Minibinder mutants against a 2OG-Fe(II) oxygenase

The target was a 2OG-Fe(II) oxygenase from Bacteroidota.

Target sequence: MDLFSQQEGPIRSGFQKHILAGGELWVMPNFLSAEKAAAYYRQIKETINWRQEKIKMYGKTHPLPRLTAWHADAGYHYKYAGILCRPDPWTPALLEIKQQIELLLPRQKFNSVLLNLYRDGHDKMGWHADDEKELGVNPTIASVSLGAIRRFDLKHRKNKALKLQIALSPGSLLLMTGGLQHHWLHQVPAQKKVRAARINLTYRKIIGGSQP

Starting binder sequence: MRELESLSPAAQRFFEKDAEYLEDIVKHGPDSGENADERDAKKREALEALEELKEEGPEATAEAREYAREQAEEIRALGIDDIADVMEEVVRRL

The predicted pose of the binder on its target:
């Protein structure tokens, strides 16, 4: 079945499609106008309760090089460091953006968003995949970029020759679909010349959330 | 779960040196050329400590391997694949 439910010919509502081995990457650079992207950036940066997560490596604690927040429908939880965490509730800005994405993807509903704030070009996110079990097999991941332009890199897990680098500008929507999380890793590398902050909103559907 | 302090002194020394290498990767990324000489020195010190640990015999090595495996699994569960990859290489070398 088609990601968009209905085909509109070879141009898929302004998406640029990258066919990758095992999956697809879709980019819509003008998902939000520059004016809307700037307004959402300010609103989200000012209202979100940003936190800096830490990891423990060989008994020593290190702060991760970014700030984060997680929002979701009531009743969904995740564990961090063995602690069950409740989501922050939806804000108007996060809901408005979710609804705009869902208008483009009528067969897709999202119930959570992970936010990452890269304060400047020293903040980064290392190679990973959105392949947590609670996301199910072949999740559709929708990422909205606000603020500074940052690089987004992909590499194939097995074939080192297969890689892609793109720049994500404010107001762009990126979709990762098919088996992309199973076959590829992605990162936001450091870019020391970037002095302004970037906010990324990663919308996901959590399957089988617990309701009290 | 194993604590670092429960391992042999050679294993503790190895993981302390490997932690210094991992800290550089967290700070600069795995593919950074910045501080390459310093990173290479940290990696070499960790590898030297690893060889000393292996000379203590199979029991000490097995305990360290299980600790490294547990650490790699926790990091992978957090989605930090580049650090988990480095830790899994330690498991393979032990």
């Amino acid at each position: 079945m088609d990601l968009f439910s209905q085909q509109e010919g070879p141009i898929r509502s302004g998406f640029q499609k990258h066919i990758l081995a095992g999956g697809e990457l879709w980019v819509m650079p003008n998902f939000l106008s520059a004016e809307k992207a700037a307004a959402y950036y300010r609103q989200i940066k000012e209202t979100i309760n940003w936190r800096q997560e830490k990891i423990k490596m060989y008994g020593k604690t290190h702060p991760l090089p970014r700030l984060t927040a997680w929002h979701a429908d009531a009743g969904y939880h995740y564990k961090y460091a063995g602690i069950l965490c409740r989501p922050d509730p939806w804000t108007p800005a996060l809901l408005e953006i979710k609804q705009q994405i869902e208008l483009l993807l009528p067969r897709q509903k999202f119930n959570s968003v992970l936010l990452n704030l890269y304060r400047d070009g020293h903040d980064k996110m290392g190679w990973h995949a959105d392949d947590e079990k609670e996301l199910g097999v072949n999740p559709t991941i929708a990422s909205v970029s606000l603020g500074a332009i940052r690089r987004f890199d992909l590499k194939h897990r097995k074939n080192k020759a297969l890689k892609l680098q793109i720049a994500l500008s404010p107001g762009s929507l990126l979709l990762m679909t098919g088996g992309l999380q199973h076959h590829w890793l992605h990162q936001v590398p450091a870019q020391k010349k970037v002095r302004a902050a970037r906010i990324n909103l990663t919308y996901r559907k959590i399957i089988g959330g617990s309701q009290p | 779960m194993r604590e670092l302090e429960s391992l042999s002194p050679a294993a503790q020394r190895f993981f302390e040196k490997d932690a210094e290498y991992l800290e550089d990767i967290v700070k600069h990324g795995p593919d950074s050329g910045e501080n390459a000489d310093e990173r290479d020195a940290k990696k070499r010190e960790a590898l030297e400590a690893l060889e000393e640990l292996k000379e203590e015999g199979p029991e000490a090595t097995a305990e360290a391997r299980e600790y490294a495996r547990e650490q790699a699994e926790e990091i992978r569960a957090l989605g930090i694949d580049d650090i988990a990859d480095v830790m899994e290489e330690v498991v393979r070398r032990l």

All structures and binding effects below, however plausible, were computed rather than measured.

Here is what L78A did to the starting binder, the initial reference: it sharply lowered predicted affinity. Leu78, in the binder's third helix, had rested against the target's Ile55 and Tyr80. The alanine mutant could not be placed reliably on the target, perhaps because a lone methyl group was too short to cover that hydrophobic patch. Leucine stayed.

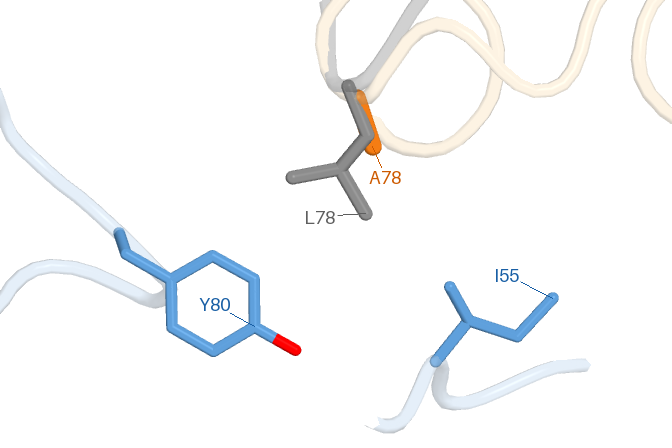
L78A overlaid on the reference pose near target Ile55 and Tyr80, with the old side chain gray, the new one orange and target residues blue. These views use one predicted model apiece and draw its polar contacts as dashes; some don't hold up in repeat predictions, and the text doesn't count them.

Benchmarked against the reference, the D18K and D82T mutant ranked far lower for predicted binding. Asp18, in the first helix, had lain against and hydrogen-bonded to target Tyr58, while Asp82, in the fourth, had touched target Gly126. No dependable complex emerged. The charge reversal at 18 or the branched threonine at 82 could have been responsible, and neither was kept.

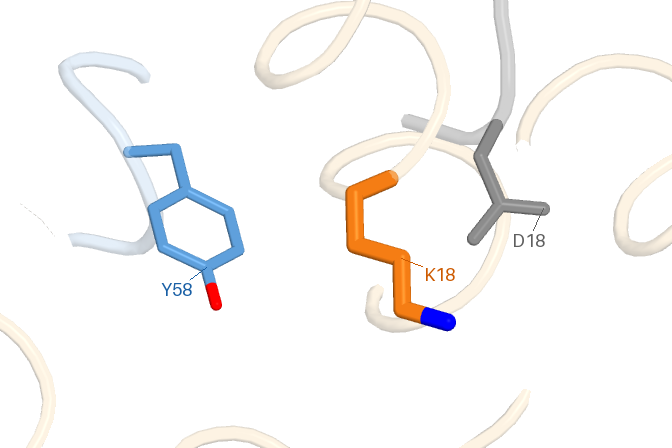
D18K with target Tyr58.

I75L left the design a much weaker binder in prediction. Ile75, in the third helix, had packed against target Ile55, and with leucine the binding position became uncertain. The two side chains are equal in size but branch at different carbons, which suggested that shape mattered here. The reference stood.

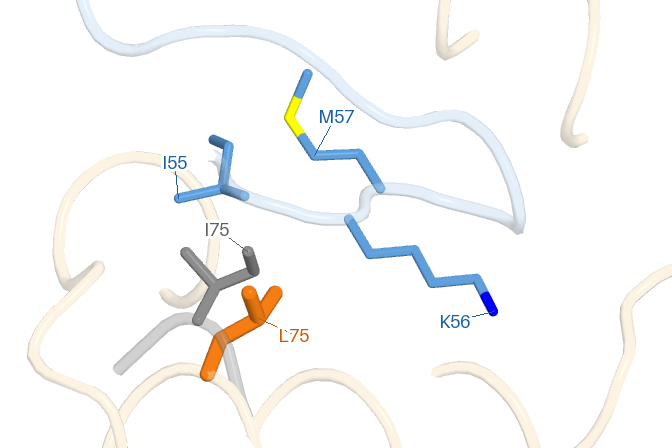
I75L overlaid on the reference pose beside target Ile55, Lys56 and Met57.

In this binder, D31I, E34Q, D81Y and D82W together greatly reduced predicted binding. In a binder loop, Asp31 had grazed target Trp127 and Glu34 had formed a salt bridge with target Lys192. Asp81, in the fourth helix, had hydrogen-bonded to the backbone of target Trp127 and Ala129 and touched His128, with Asp82 against Gly126. The discarded mutant had no trustworthy pose. Two large rings may have crowded that target loop, but the loss of four negative charges was another possible cause.

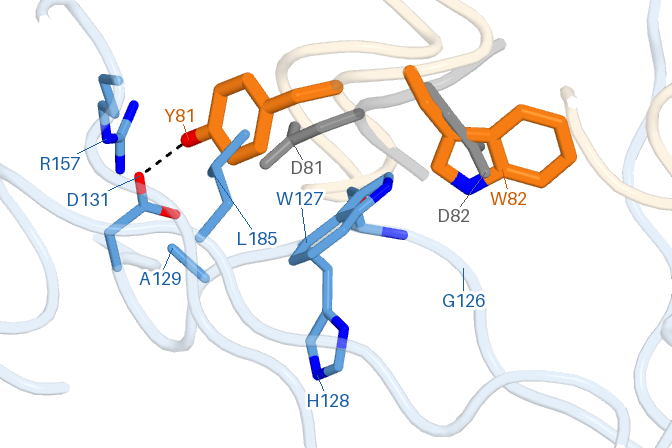
D81Y and D82W near target Gly126, Trp127, His128, Ala129 and Asp131.

Predicted binding after I25L was stronger. This first-helix position only brushed target Lys124 with either side chain. Elsewhere, target Met57 gained a contact with binder Ile75 and lost one with binder Met87. The effect may have been indirect, as the contacts offered no clear explanation. This mutant became the reference.

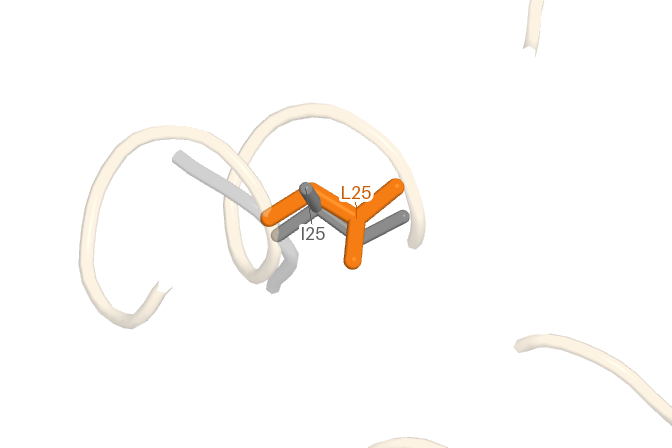
I25L, with no target residue near enough to be drawn.

What E23M did to this reference was to lower its predicted affinity steeply. Glu23, in the first helix, had leaned on target His62. Methionine kept that contact and reached target Met57, but binder Leu78, Asp81 and Asp82 lost their packing on target Ile55, His128 and Gly126, respectively. In this setting, the local gain seemed to come at the expense of the wider fit. The change was not adopted.

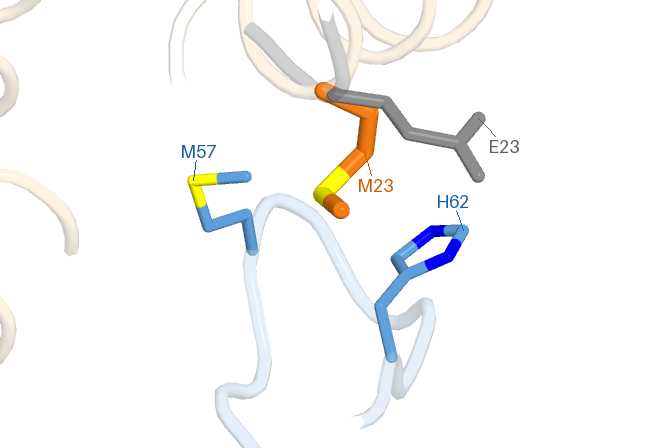
E23M with target Met57 and His62.

Compared with the reference, the V26A and E34P mutant ranked far lower for predicted binding. Val26, in the first helix, had sat against target Met57, while Glu34 by now only skimmed target Lys192. The mutant found no convincing placement and was dropped. Alanine offers less hydrophobic surface and proline restricts a loop's backbone, so either might have contributed.

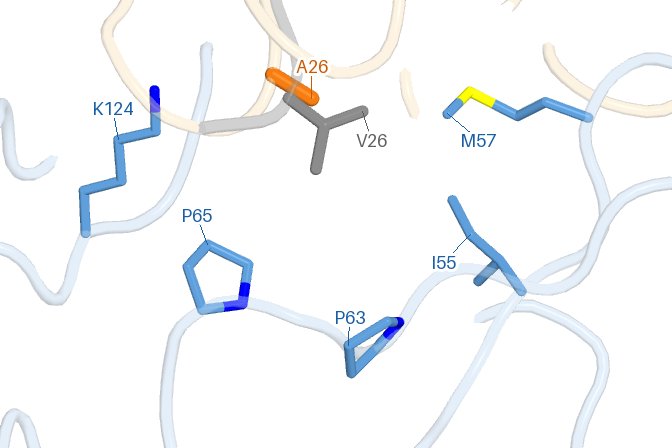
V26A near target Ile55, Met57, Pro63, Pro65 and Lys124.

I80G made the design a far weaker predicted binder. Ile80, in the loop before the binder's fourth helix, had packed against target Ile55. With glycine, the complex could not be modelled with confidence. Removing the side chain probably both uncovered that patch and loosened the loop. The reference was unchanged.

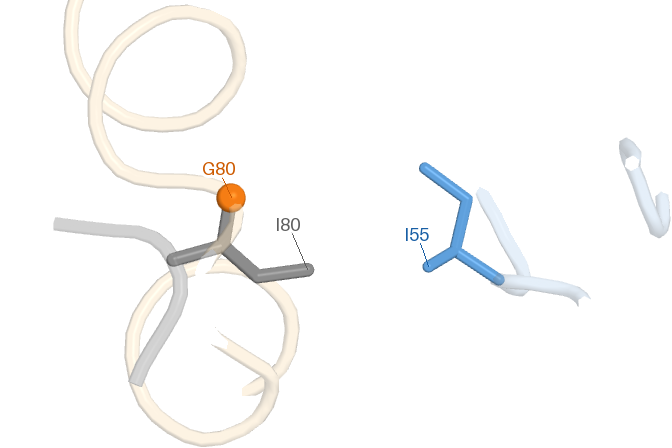
I80G beside target Ile55.

In this binder, P30K reduced predicted binding. Neither proline nor lysine at this loop position held a lasting contact with the target, so the contacts did not account for the decline. Proline was retained.

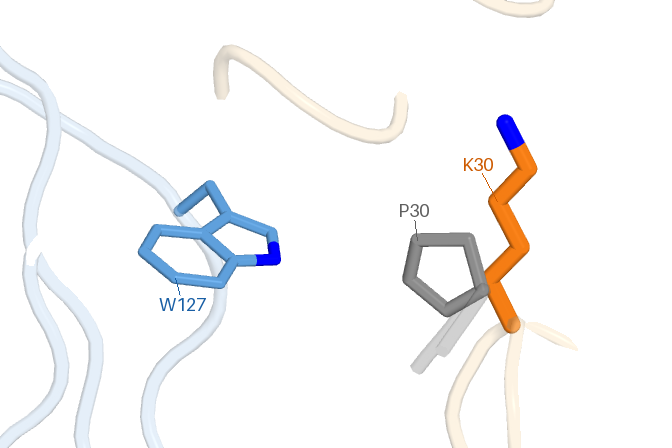
P30K near target Trp127.

Predicted binding after D18E, L22I, P30K and I75L was much weaker. In the reference, Asp18 had hydrogen-bonded to target Tyr58, first-helix Leu22 had packed on Met57 and Tyr58, and Ile75 on Ile55 and Met57, while Pro30 had no stable partner. No reliable pose remained. Since I75L and P30K had each been unfavorable alone, little could be learned about the other two changes. All four were set aside.

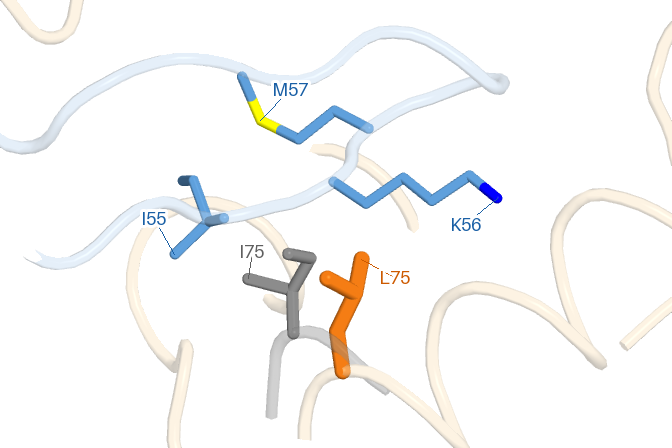
I75L overlaid on the reference pose with target Ile55, Lys56 and Met57.

Here is what A19V and I80V did together: they raised predicted affinity. Ala19, in the first helix, had touched only target Tyr58, whereas valine also reached Met57 and Lys60, plausibly filling spare room. Binder position 80 stayed hydrophobic but traded target Ile55 for Leu64. Binder Glu23 gained a hydrogen bond to target His62, target Met57 switched from binder Ile75 back to Met87, and binder Asp82 lost packing on target Trp127. Neither change could be credited alone, and both entered the reference.

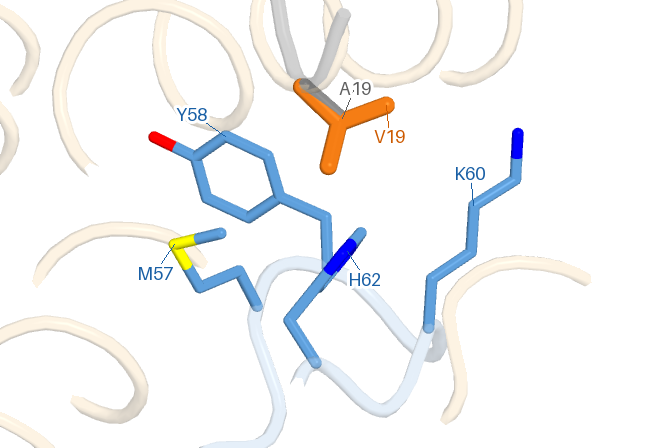
A19V among target Met57, Tyr58, Lys60 and His62.

Benchmarked against that reference, the D18E, D31E, E34V and L78Y mutant ranked far lower for predicted binding. Glu18 still touched target Tyr58 but lacked aspartate's hydrogen bond. Glu31 lost the faint contacts with target Trp127 and Gln187, and uncharged Val34 gave up the salt bridge to target Lys192. Binder Tyr78 kept target Tyr80 and added Ile55, while binder Met87 left target Met57. The losses may have outweighed the added packing, and the mutant was not kept.

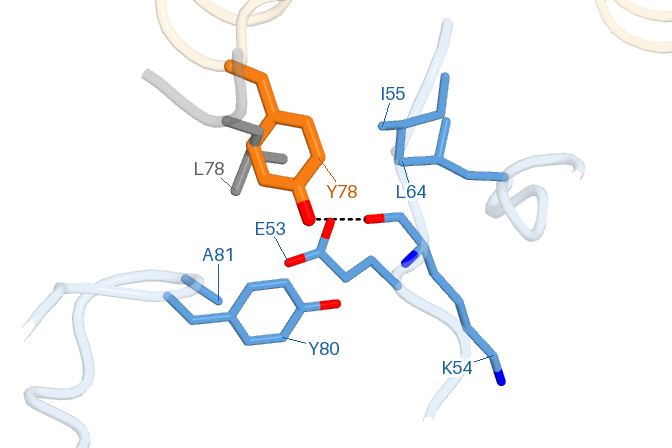
L78Y near target Glu53, Ile55, Leu64 and Tyr80.

E23M, P30V, Q71D and I75V left the design a stronger predicted binder. Met23 gave up glutamate's hydrogen bond to target His62 but lay against both His62 and Lys60, and Val30 newly grazed target Trp127. In the third helix, Asp71 preserved glutamine's packing and hydrogen bond to the backbone of target Tyr58. Val75, branched like isoleucine, stayed on target Ile55. Binder Leu78 gained target Leu64, Val80 gained Ile55, and Lys27 made a backbone hydrogen bond to Lys124. Meanwhile, binder Asp18 lost its hydrogen bond to Tyr58, and Val26 left Met57. Given its earlier result, Met23 either suited these new surroundings or was offset by the other changes. All four were carried forward.

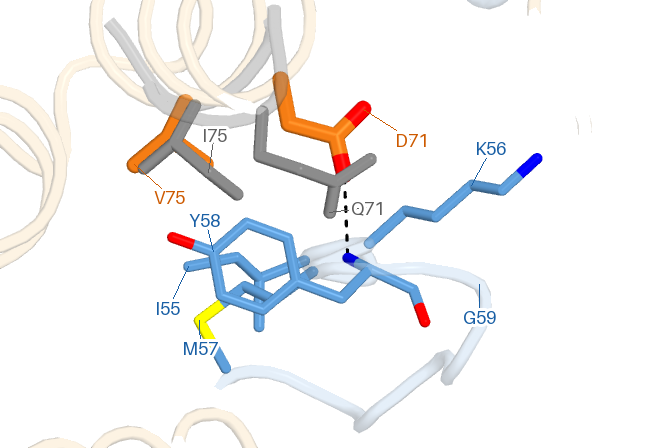
Q71D and I75V along target Ile55, Lys56, Met57, Tyr58 and Gly59.

In this binder, M87Y greatly reduced predicted binding. Both side chains at this fourth-helix position packed on target Met57 and Tyr58. Binder Leu78 lost target Leu64, but Asp18 and Val26 recovered the contacts just lost, and Asp31 formed a salt bridge with target Lys155. These shifts did not explain the drop, though a rigid ring may have fitted less comfortably than flexible methionine. Met87 stayed.

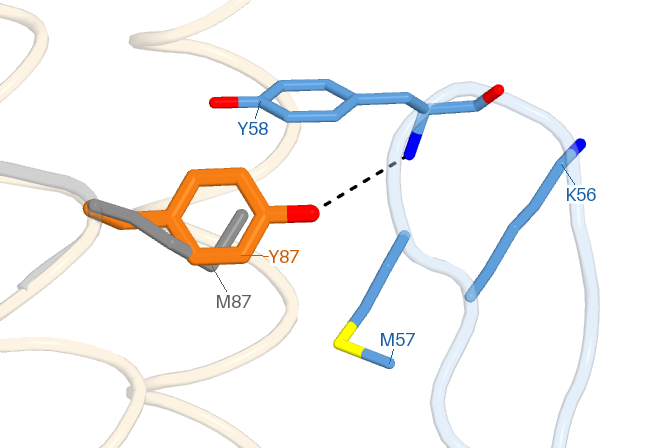
M87Y with target Lys56, Met57 and Tyr58.

Predicted binding after V26G and E34K was far weaker. Val26's backbone hydrogen bond to target Lys124 and Glu34's salt bridge to target Lys192 both disappeared, and the binder shifted. Binder Asp18 left target Tyr58 and Val19 left Met57 and Lys60, although Leu4 and Asp71 made new contacts with Tyr58, and Val75 with Met57. Glycine may have loosened the helix, or lysine may have been repelled by Lys192. The reference stood.

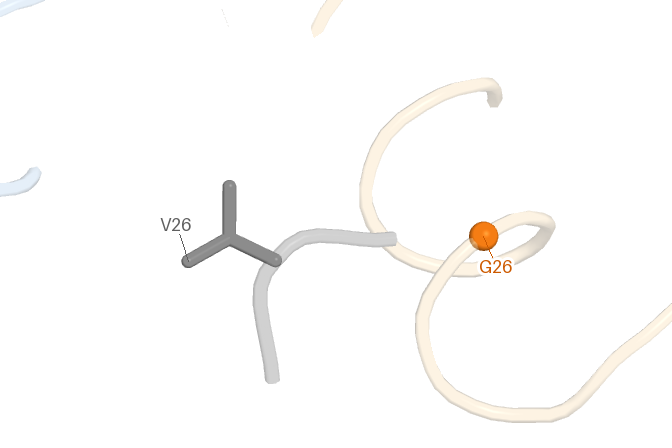
V26G, with the old binder overlaid on the new pose and no target residue near enough to be drawn.

The best design overall carried A19V, E23M, I25L, P30V, Q71D, I75V and I80V. It was predicted to bind far better than the start, with a confidently modelled interface.

Final binder sequence: MRELESLSPAAQRFFEKDVEYLMDLVKHGVDSGENADERDAKKREALEALEELKEEGPEATAEAREYAREDAEEVRALGVDDIADVMEEVVRRL

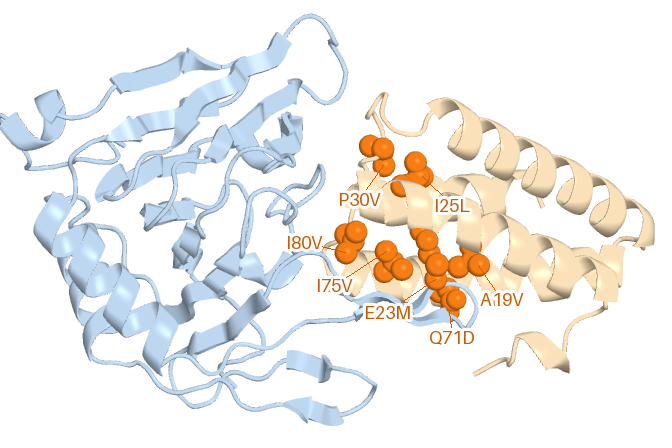
The final complex, with the target pale blue, the binder pale orange and side chains differing from the start as orange spheres.

The predictions favored close hydrophobic cover of the target's Ile55, Met57, Tyr58 and Leu64. Binder Phe15, Val19, Leu22, Tyr67 and Met87 gathered around target Tyr58, with Val19, Leu22 and Met87 also on Met57, and Asp18 and Asp71 as polar neighbors. Target Ile55 and Leu64 suited medium aliphatic side chains: isoleucine or valine at binder positions 75 and 80, and leucine at 78. Leucine was also preferred at 25, while methionine at 23, against target Lys60 and His62, appeared to depend on context.

Around that core, the favored design used backbone hydrogen bonds from binder positions 26 and 27 to target Lys124, Asp31, Asp81 and Asp82 along the target loop from Gly126 to Ala129, and Glu34 opposite target Lys192. These positions, where changed at all, were changed only in combination, so their individual value remained uncertain. The clearest things to avoid, by prediction, were alanine at 78, glycine at 80, leucine at 75, tyrosine at 87 and, less severely, lysine at 30.